# Side-chain changes in a nanobody modelled against an LpdD-like protein

The target was the LpdD-like chaperone-like domain-containing protein from Ammoniphilus oxalaticus.

Target sequence: MVFDVQKLGDDYVFVITGGKAHIGASATAYYYEDQLQVEGVALPRHKEWELARELALQAAEQLGVTVTVVMGIHVDQASREMIDSIIVFVRQEMNRQLVKVGNASS

Starting nanobody, numbered sequentially: DVQLVESGGGLVQPGGSLRLSCAASESTFSLHDMAWYRQGPGEQRELVAVITIYLDTSYADSVKGRFTISRDNAKNMVYLLMSNLRPEDTAVYYCNRGRRAPWGQGTQVTVSS

Modelled complex:
């Protein structure tokens, strides 16, 4: 699993990949009139949208800026247990990354 | 709007312990990740610890192994157990769900011999 973090001005882009690395979904979370919004796309036959949406909202709320998450995680014939483990790992790693990037200047 | 009240700060010697509490007044508390932040004199507000809605935790490197974040969703409470405190932990501590949410008054922690 790879987390690539890019800063774009004050904003962030996270690229999260695993297995056959190609774009499955993207989500951008942002504040409009002090309310957190999220928009994005899911490519056909890719189920990463819900996780990408969740992670974008999480990161944007924690960091207080616009965040785009691009996700491409695909494992052929993955078991339910493997899918659940991937979700748990990705959530944990995002939480770890958010603490790192939120404190980069200290 | 969420009201957040931090408490449990005080003056403590190096090596000591404190337990901070954060009371939230909003019934949707359990639907949000929560975090502790701190701000030392002349410094920017630093993210110290995060606890997610899934109870996963993450810590700044400066406090890892010494601080423990926890939450009680039934009581709308977040806690920060601070152990082996150092002078550099001196700061006003805040809990919040994110940097743009309204901030409480914070609670002062002073570590001094």
């Amino acid at each position: 699993m790879v987390f690539d973090v890019q800063k774009l001005g004050d904003d962030y882009v996270f690229v999260i990949t695993g297995g056959k690395a190609h774009i499955g979904a993207s989500a951008t979370a942002y504040y409009y009139e002090d309310q957190l919004q999220v928009e994005g796309v899911a490519l056909p036959r890719h189920k990463e949208w819900e996780l990408a949406r969740e992670l974008a909202l999480q990161a944007a709320e924690q960091l207080g800026v616009t965040v785009t998450v691009v996700m491409g995680i695909h494992v052929d014939q993955a078991s339910r247990e493997m899918i659940d483990s991937i979700i748990v790992f990705v959530r944990q790693e995002m939480n770890r990354q958010l603490v790192k990037v939120g404190n980069a200047s200290s | 709007d969420v009201q957040l009240v931090e408490s449990g700060g005080g003056l403590v010697q190096p090596g000591g312990s404190l337990r901070l509490s954060c009371a939230a007044s909003e019934s949707t508390f359990s639907l949000h990740d929560m975090a502790w932040y701190r701000q030392g004199p002349g410094e920017q507000r630093e993210l110290v610890a995060v606890i997610t809605i899934y109870l996963d935790t993450s810590y700044a490197d400066s406090v890892k192994g010494r601080f423990t974040i926890s939450r009680d969703n039934a009581k709308n409470m977040v806690y920060l157990l601070m152990s082996n405190l150092r002078p550099e932990d001196t700061a006003v501590y805040y809990c919040n769900r994110g940097r743009r949410a309204p901030w409480g008054q914070g609670t002062q922690v002073t570590v001094s011999s």

Every structure and binding effect described here was predicted by computation, not measured.

## Step 1: R100→H

R100→H, in the binder's CDR3, was predicted to impair binding severely. The arginine had lain against target Y31 and G64 and formed a salt bridge with D34. With histidine, shorter and mostly neutral, no reliable complex emerged. The starting design remained the running best.

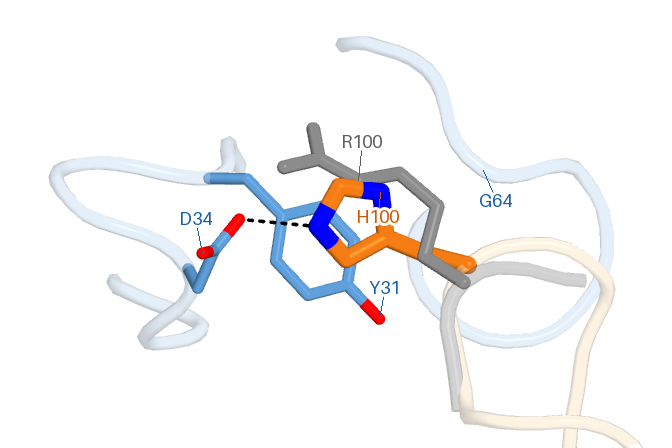
R100→H near target Y31, D34 and G64, with the old side chain gray, the new one orange and target residues blue. Each close-up shows one of several predicted models, with close polar atoms joined by dashes; a bond that most other predictions lack is treated as absent in the text.

## Step 2: R100→S

R100→S ranked far worse than the running best and was dropped. Serine offered neither charge for target D34 nor length to cover Y31, which may explain why the binder's placement became uncertain.

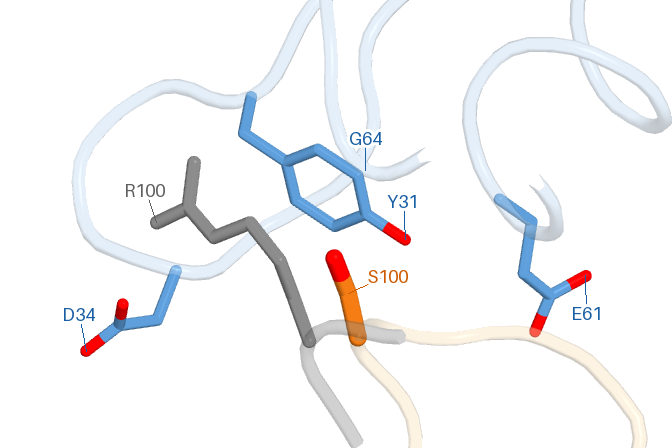
R100→S near target Y31, D34, E61 and G64.

## Step 3: Y54→W, R100→S

Together, Y54→W and R100→S were greatly inferior by the score and were discarded. In CDR2, Y54 had rested on target E54 and R91, hydrogen-bonding to R91. The variant had no dependable docking, but R100→S alone had done the same, so little was learned about tryptophan.

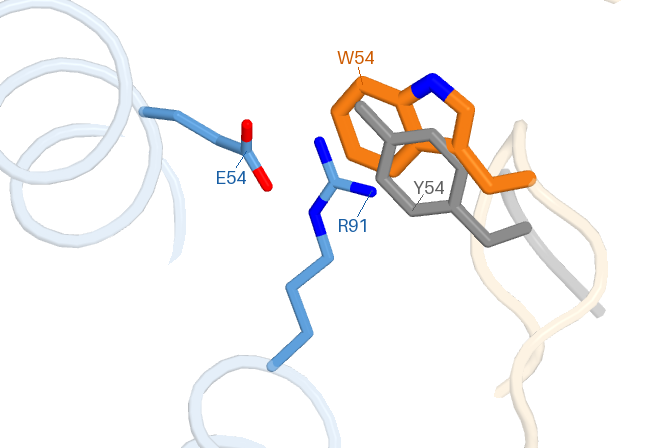
Y54→W beside target E54 and R91.

## Step 4: S58→R

The CDR2 change S58→R ranked much worse and was not kept. The small serine had sat against N95 on a target helix, whereas the arginine variant could not be placed reliably. Crowding, or repulsion from nearby target R96, was a plausible cause.

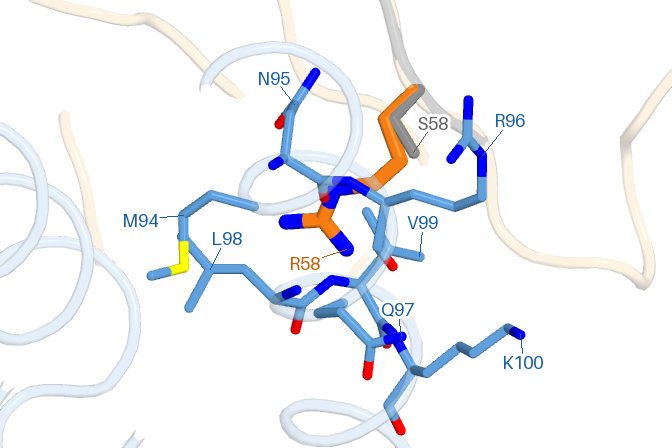
S58→R overlaid on the earlier pose, with target M94 through K100.

## Step 5: A35→R, R100→D

A35→R with R100→D was predicted to impair binding heavily, and both were rejected. A35, in CDR1, had only grazed target Q62. No trustworthy arrangement was found; aspartate at binder position 100 might have repelled target D34, although its effect was not separated from that of R35.

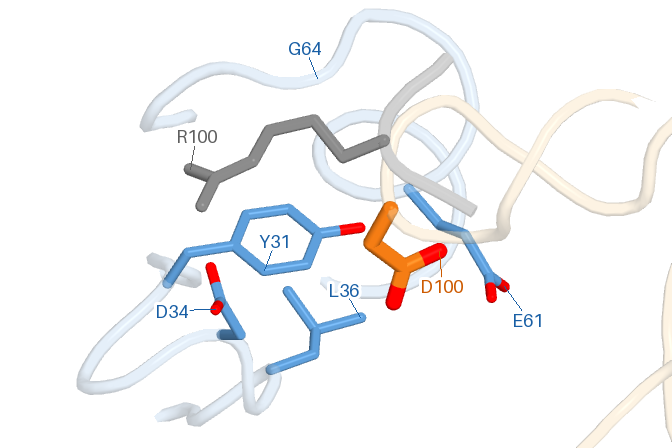
R100→D overlaid on the earlier pose, near target Y31, D34, L36, E61 and G64.

## Step 6: D33→P, Y54→Q, S58→M

The combination D33→P, Y54→Q and S58→M ranked worse and was set aside. D33, in CDR1, had made only glancing contact with target Q58 and Q62. The changes constrained that loop, removed the ring lying on target E54 and R91, and added bulk beside N95. Any of them could have left the docking unresolved.

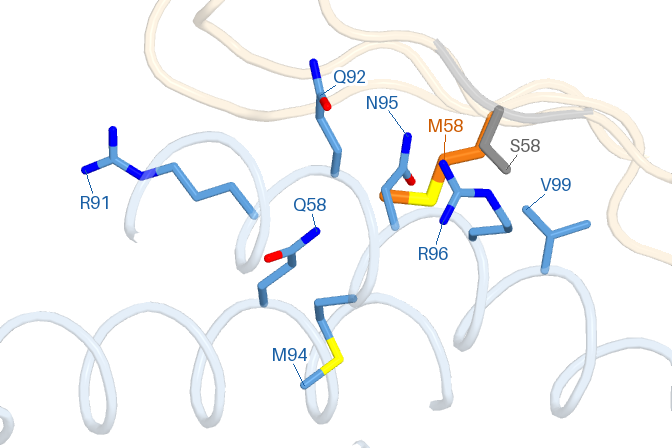
S58→M overlaid on the earlier pose, with target residues including R91, Q92, N95 and V99.

## Step 7: V50→W, T52→S, R100→I

V50→W, T52→S and R100→I were jointly far inferior by the score, and none was retained. In CDR2, V50 had touched target Q62 and N95, and T52 had touched N95. The model settled on no convincing complex. Tryptophan's bulk and the loss of R100 were both possible causes.

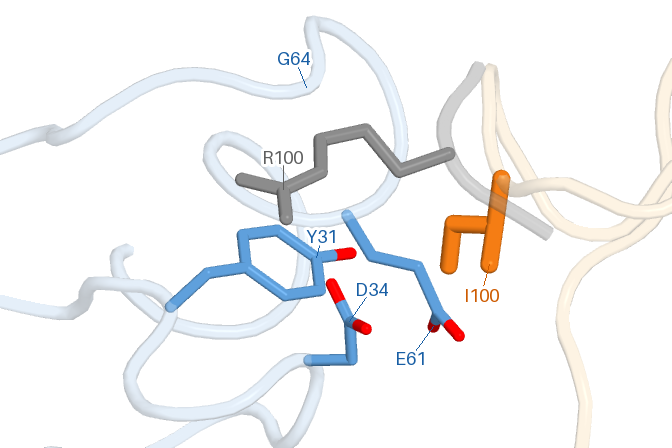
R100→I overlaid on the earlier pose, near target Y31, D34, E61 and G64.

## Step 8: Y54→W, G98→Y, R99→L

With Y54→W, G98→Y and R99→L, the design ranked far worse and was abandoned. In CDR3, R99 had shared a backbone hydrogen bond with target E61, lain against Q62 and L63, and bonded to the G102 backbone. Leucine lacked arginine's polar tip, and tyrosine may have crowded target E61 and Q62, but the uncertain geometry left this untested.

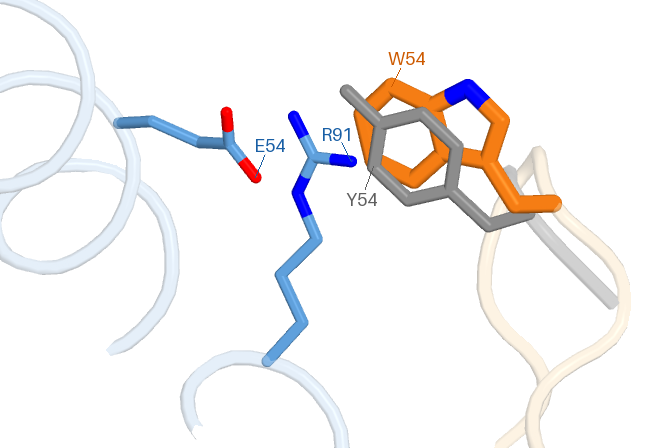
Y54→W overlaid on the earlier pose, beside target E54 and R91.

## Step 9: D33→N, D56→Q

D33→N with D56→Q was predicted to improve binding greatly, and this became the running best. In CDR2, D56 had contacted and hydrogen-bonded to target Q92. The longer glutamine lay along R91 and Q92 and bonded to the backbones of V88 and Q92, while the backbone of binder T57 gained a bond to Q92. N33 merely brushed target Q58. The contacts pointed to Q56, though removing the charge at position 33 may also have helped.

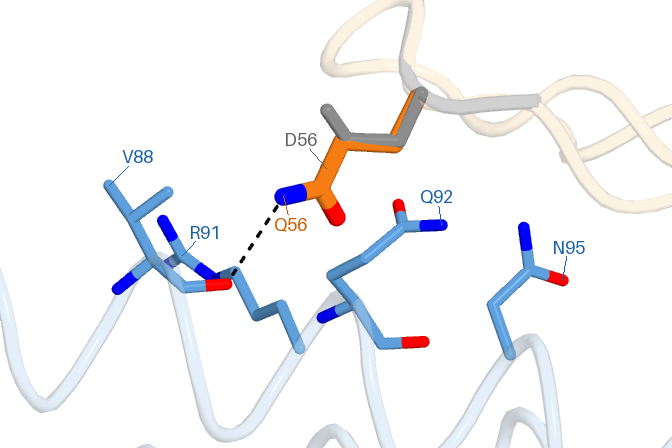
D56→Q among target V88, R91, Q92 and N95.

## Step 10: I53→T, Q56→D

I53→T and Q56→D ranked worse than the new running best and were dropped. Position 53, in CDR2, had no persistent target contact with either residue. D56 only skimmed target R91, Q92 and N95, and the bonds from binder positions 56 and 57 disappeared. This suggested that glutamine's reach and donor amide mattered.

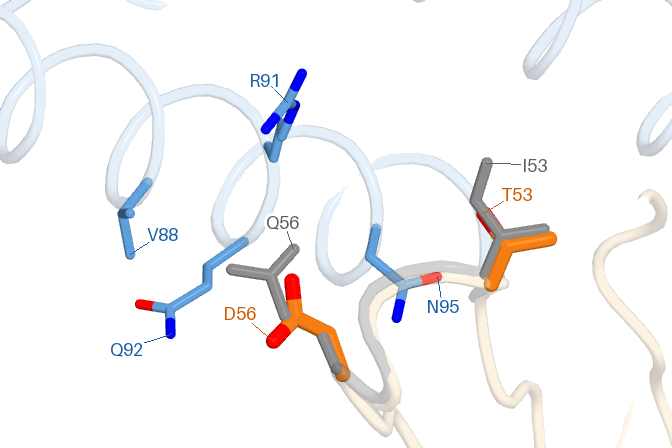
Q56→D and I53→T, with target V88, R91, Q92 and N95.

## Step 11: Y59→W, G98→T, R99→H

Changing Y59→W, G98→T and R99→H gave a design much inferior by the score, which was not pursued. Y59, in CDR2, had scarcely met target V99. The binder's position became unreliable, perhaps because histidine could not span from target L63 to G102 as arginine had, though no change was isolated.

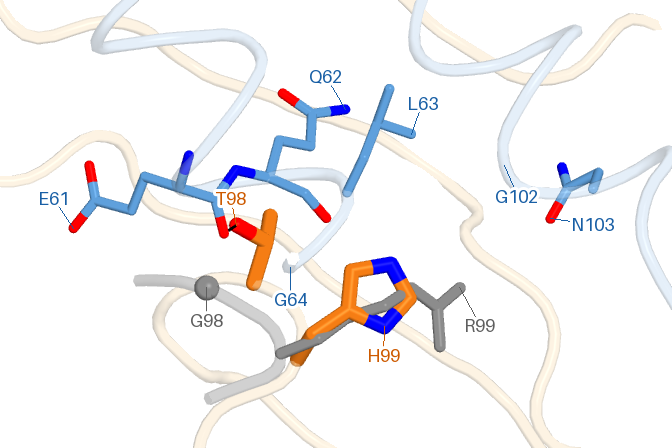
R99→H and G98→T near target E61 through G64, G102 and N103.

## Step 12: Y54→S, Q56→E, G98→K

Y54→S, Q56→E and G98→K together were predicted to impair binding sharply and were rejected. Y54 had been hydrogen-bonding to both target E54 and R91. Serine removed its ring, glutamate could not donate hydrogen bonds as Q56 could, and lysine added bulk near target E61 and Q62. No credible complex was available to distinguish these effects.

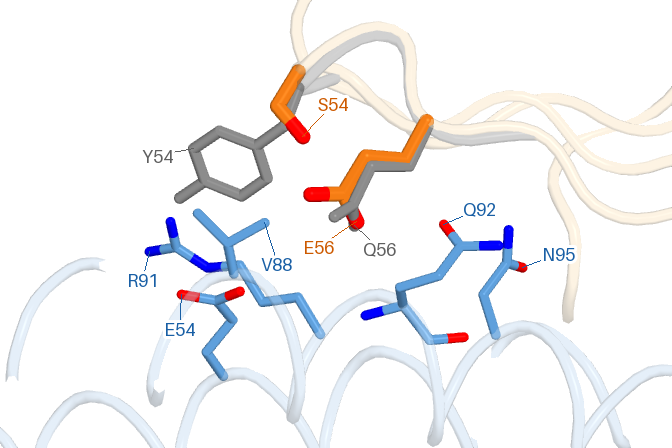
Q56→E and Y54→S overlaid on the earlier pose, with target E54, V88, R91, Q92 and N95.

## Step 13: T57→K, S58→A, A101→G

The set T57→K, S58→A and A101→G was superior by the score and became the running best. K57 preserved the backbone bond to target Q92, A58 still rested on N95, and position 101 in CDR3 remained without lasting contact. Binder R99, however, gained hydrogen bonds to the target Q62 backbone and to N103. Glycine may have let CDR3 settle closer, but the credit could not be assigned.

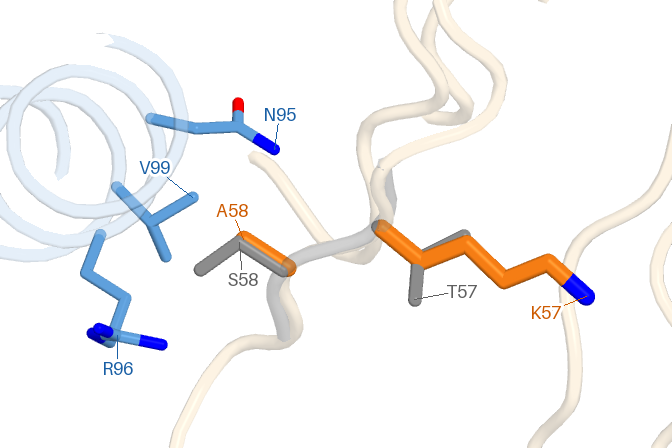
S58→A and T57→K beside target N95, R96 and V99.

## Step 14: A58→T

A58→T ranked about level with the running best, so alanine stayed. Threonine touched target V99 as well as N95. Meanwhile, binder Q56 gained a bond to N95 but lost its contact with R91 and its bonds to the V88 and Q92 backbones. The gains and losses apparently balanced.

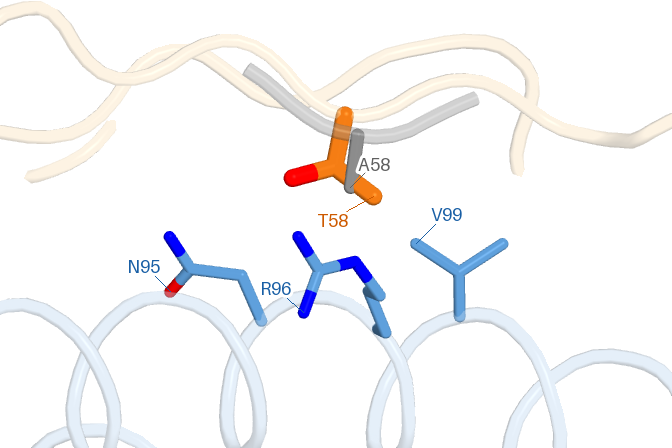
A58→T beside target N95, R96 and V99.

## Step 15: Y54→D, Q56→D, A58→S

Combining Y54→D, Q56→D and A58→S ranked far worse, and the running best stood. D54 hardly reached target R91, D56 kept only a contact with Q92, and binder K57 lost its backbone bond. S58 touched target N95 and R96. Short acidic side chains seemed poor substitutes for the ring and amide, despite R91's positive charge.

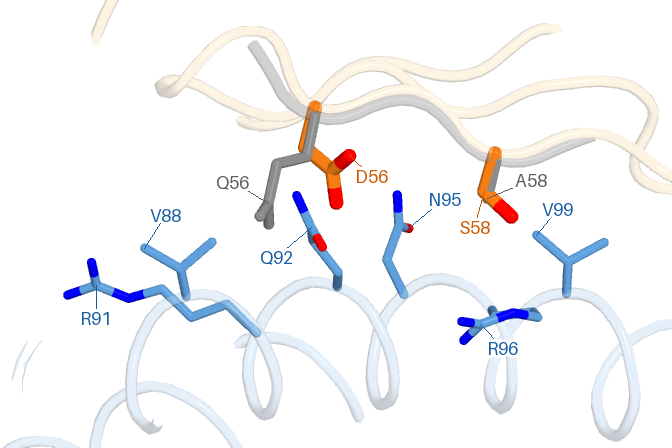
Q56→D and A58→S with target V88, R91, Q92, N95, R96 and V99.

## Step 16: Y54→N, R100→N

Y54→N and R100→N were predicted to impair binding strongly and were not adopted. N54 made only marginal contact with target E54 and R91. N100 touched G64 and bonded to its backbone, but no longer engaged Y31 or D34. Binder R99 lost its bonds to target Q62 and N103, although Q56 gained one to N95. Both asparagines were probably too short.

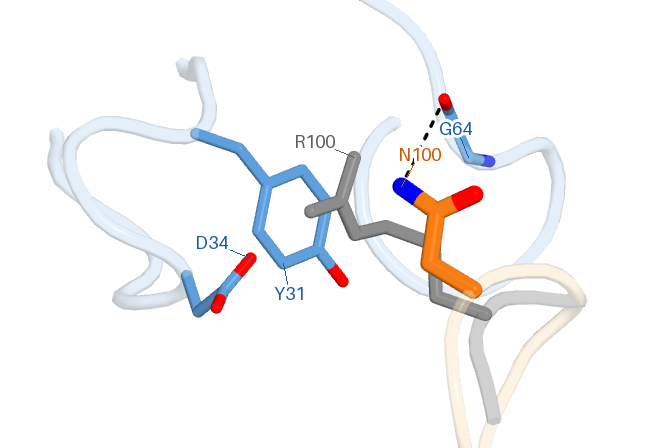
R100→N near target Y31, D34 and G64.

## Step 17: T52→S

T52→S ranked better and became the running best. Threonine had lightly touched target Q58 and N95; serine grazed only N95. Elsewhere, binder Y37 bonded to target Q62, V50 met V99, and Q56 bonded to N95, while the Q44 contact with target S106 and the R99 bond to N103 were lost. Removing a methyl group may have allowed a small repositioning, since serine's own contacts did not explain the gain.

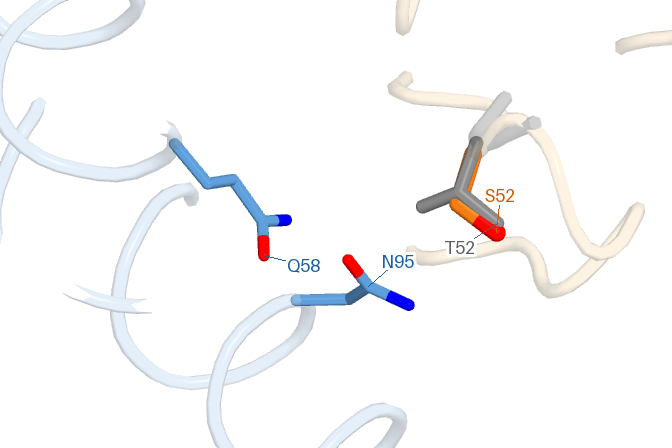
T52→S near target Q58 and N95.

## The final design

The best design overall carried D33→N, T52→S, D56→Q, T57→K, S58→A and A101→G. It ranked far better than the start, and its interface was predicted with confidence.

Final sequence: DVQLVESGGGLVQPGGSLRLSCAASESTFSLHNMAWYRQGPGEQRELVAVISIYLQKAYADSVKGRFTISRDNAKNMVYLLMSNLRPEDTAVYYCNRGRRGPWGQGTQVTVSS

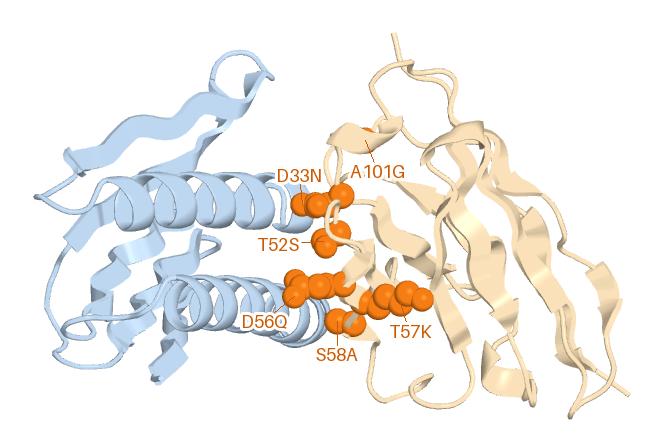
The final complex, with the target pale blue, the binder pale orange and the side chains that differ from the start as orange spheres.

## What the predictions favored

In CDR2, the predictions favored tyrosine at binder position 54, covering and hydrogen-bonding to target E54 and R91, and glutamine at 56, reaching V88, R91, Q92 and N95. Position 57 contributed through its backbone. Small residues suited the N95 surface: serine at 52, and alanine or threonine at 58.

In CDR3, the favored design kept R97 paired with target E61, R99 spanning E61 to L63 and G102, and R100 against Y31 and G64. The salt bridge from R100 to target D34 was absent from the final model, so arginine's length may have mattered as well as its charge. Framework Y37 and L47, with CDR2 V50, completed the interface around target Q62, V99 and N103.

The predictions argued most directly against replacing R100 or placing arginine at 58. Variants that replaced Y54, R99 or G98, or swapped Q56 for an acid, also ranked worse, though those changes were only tried in combination.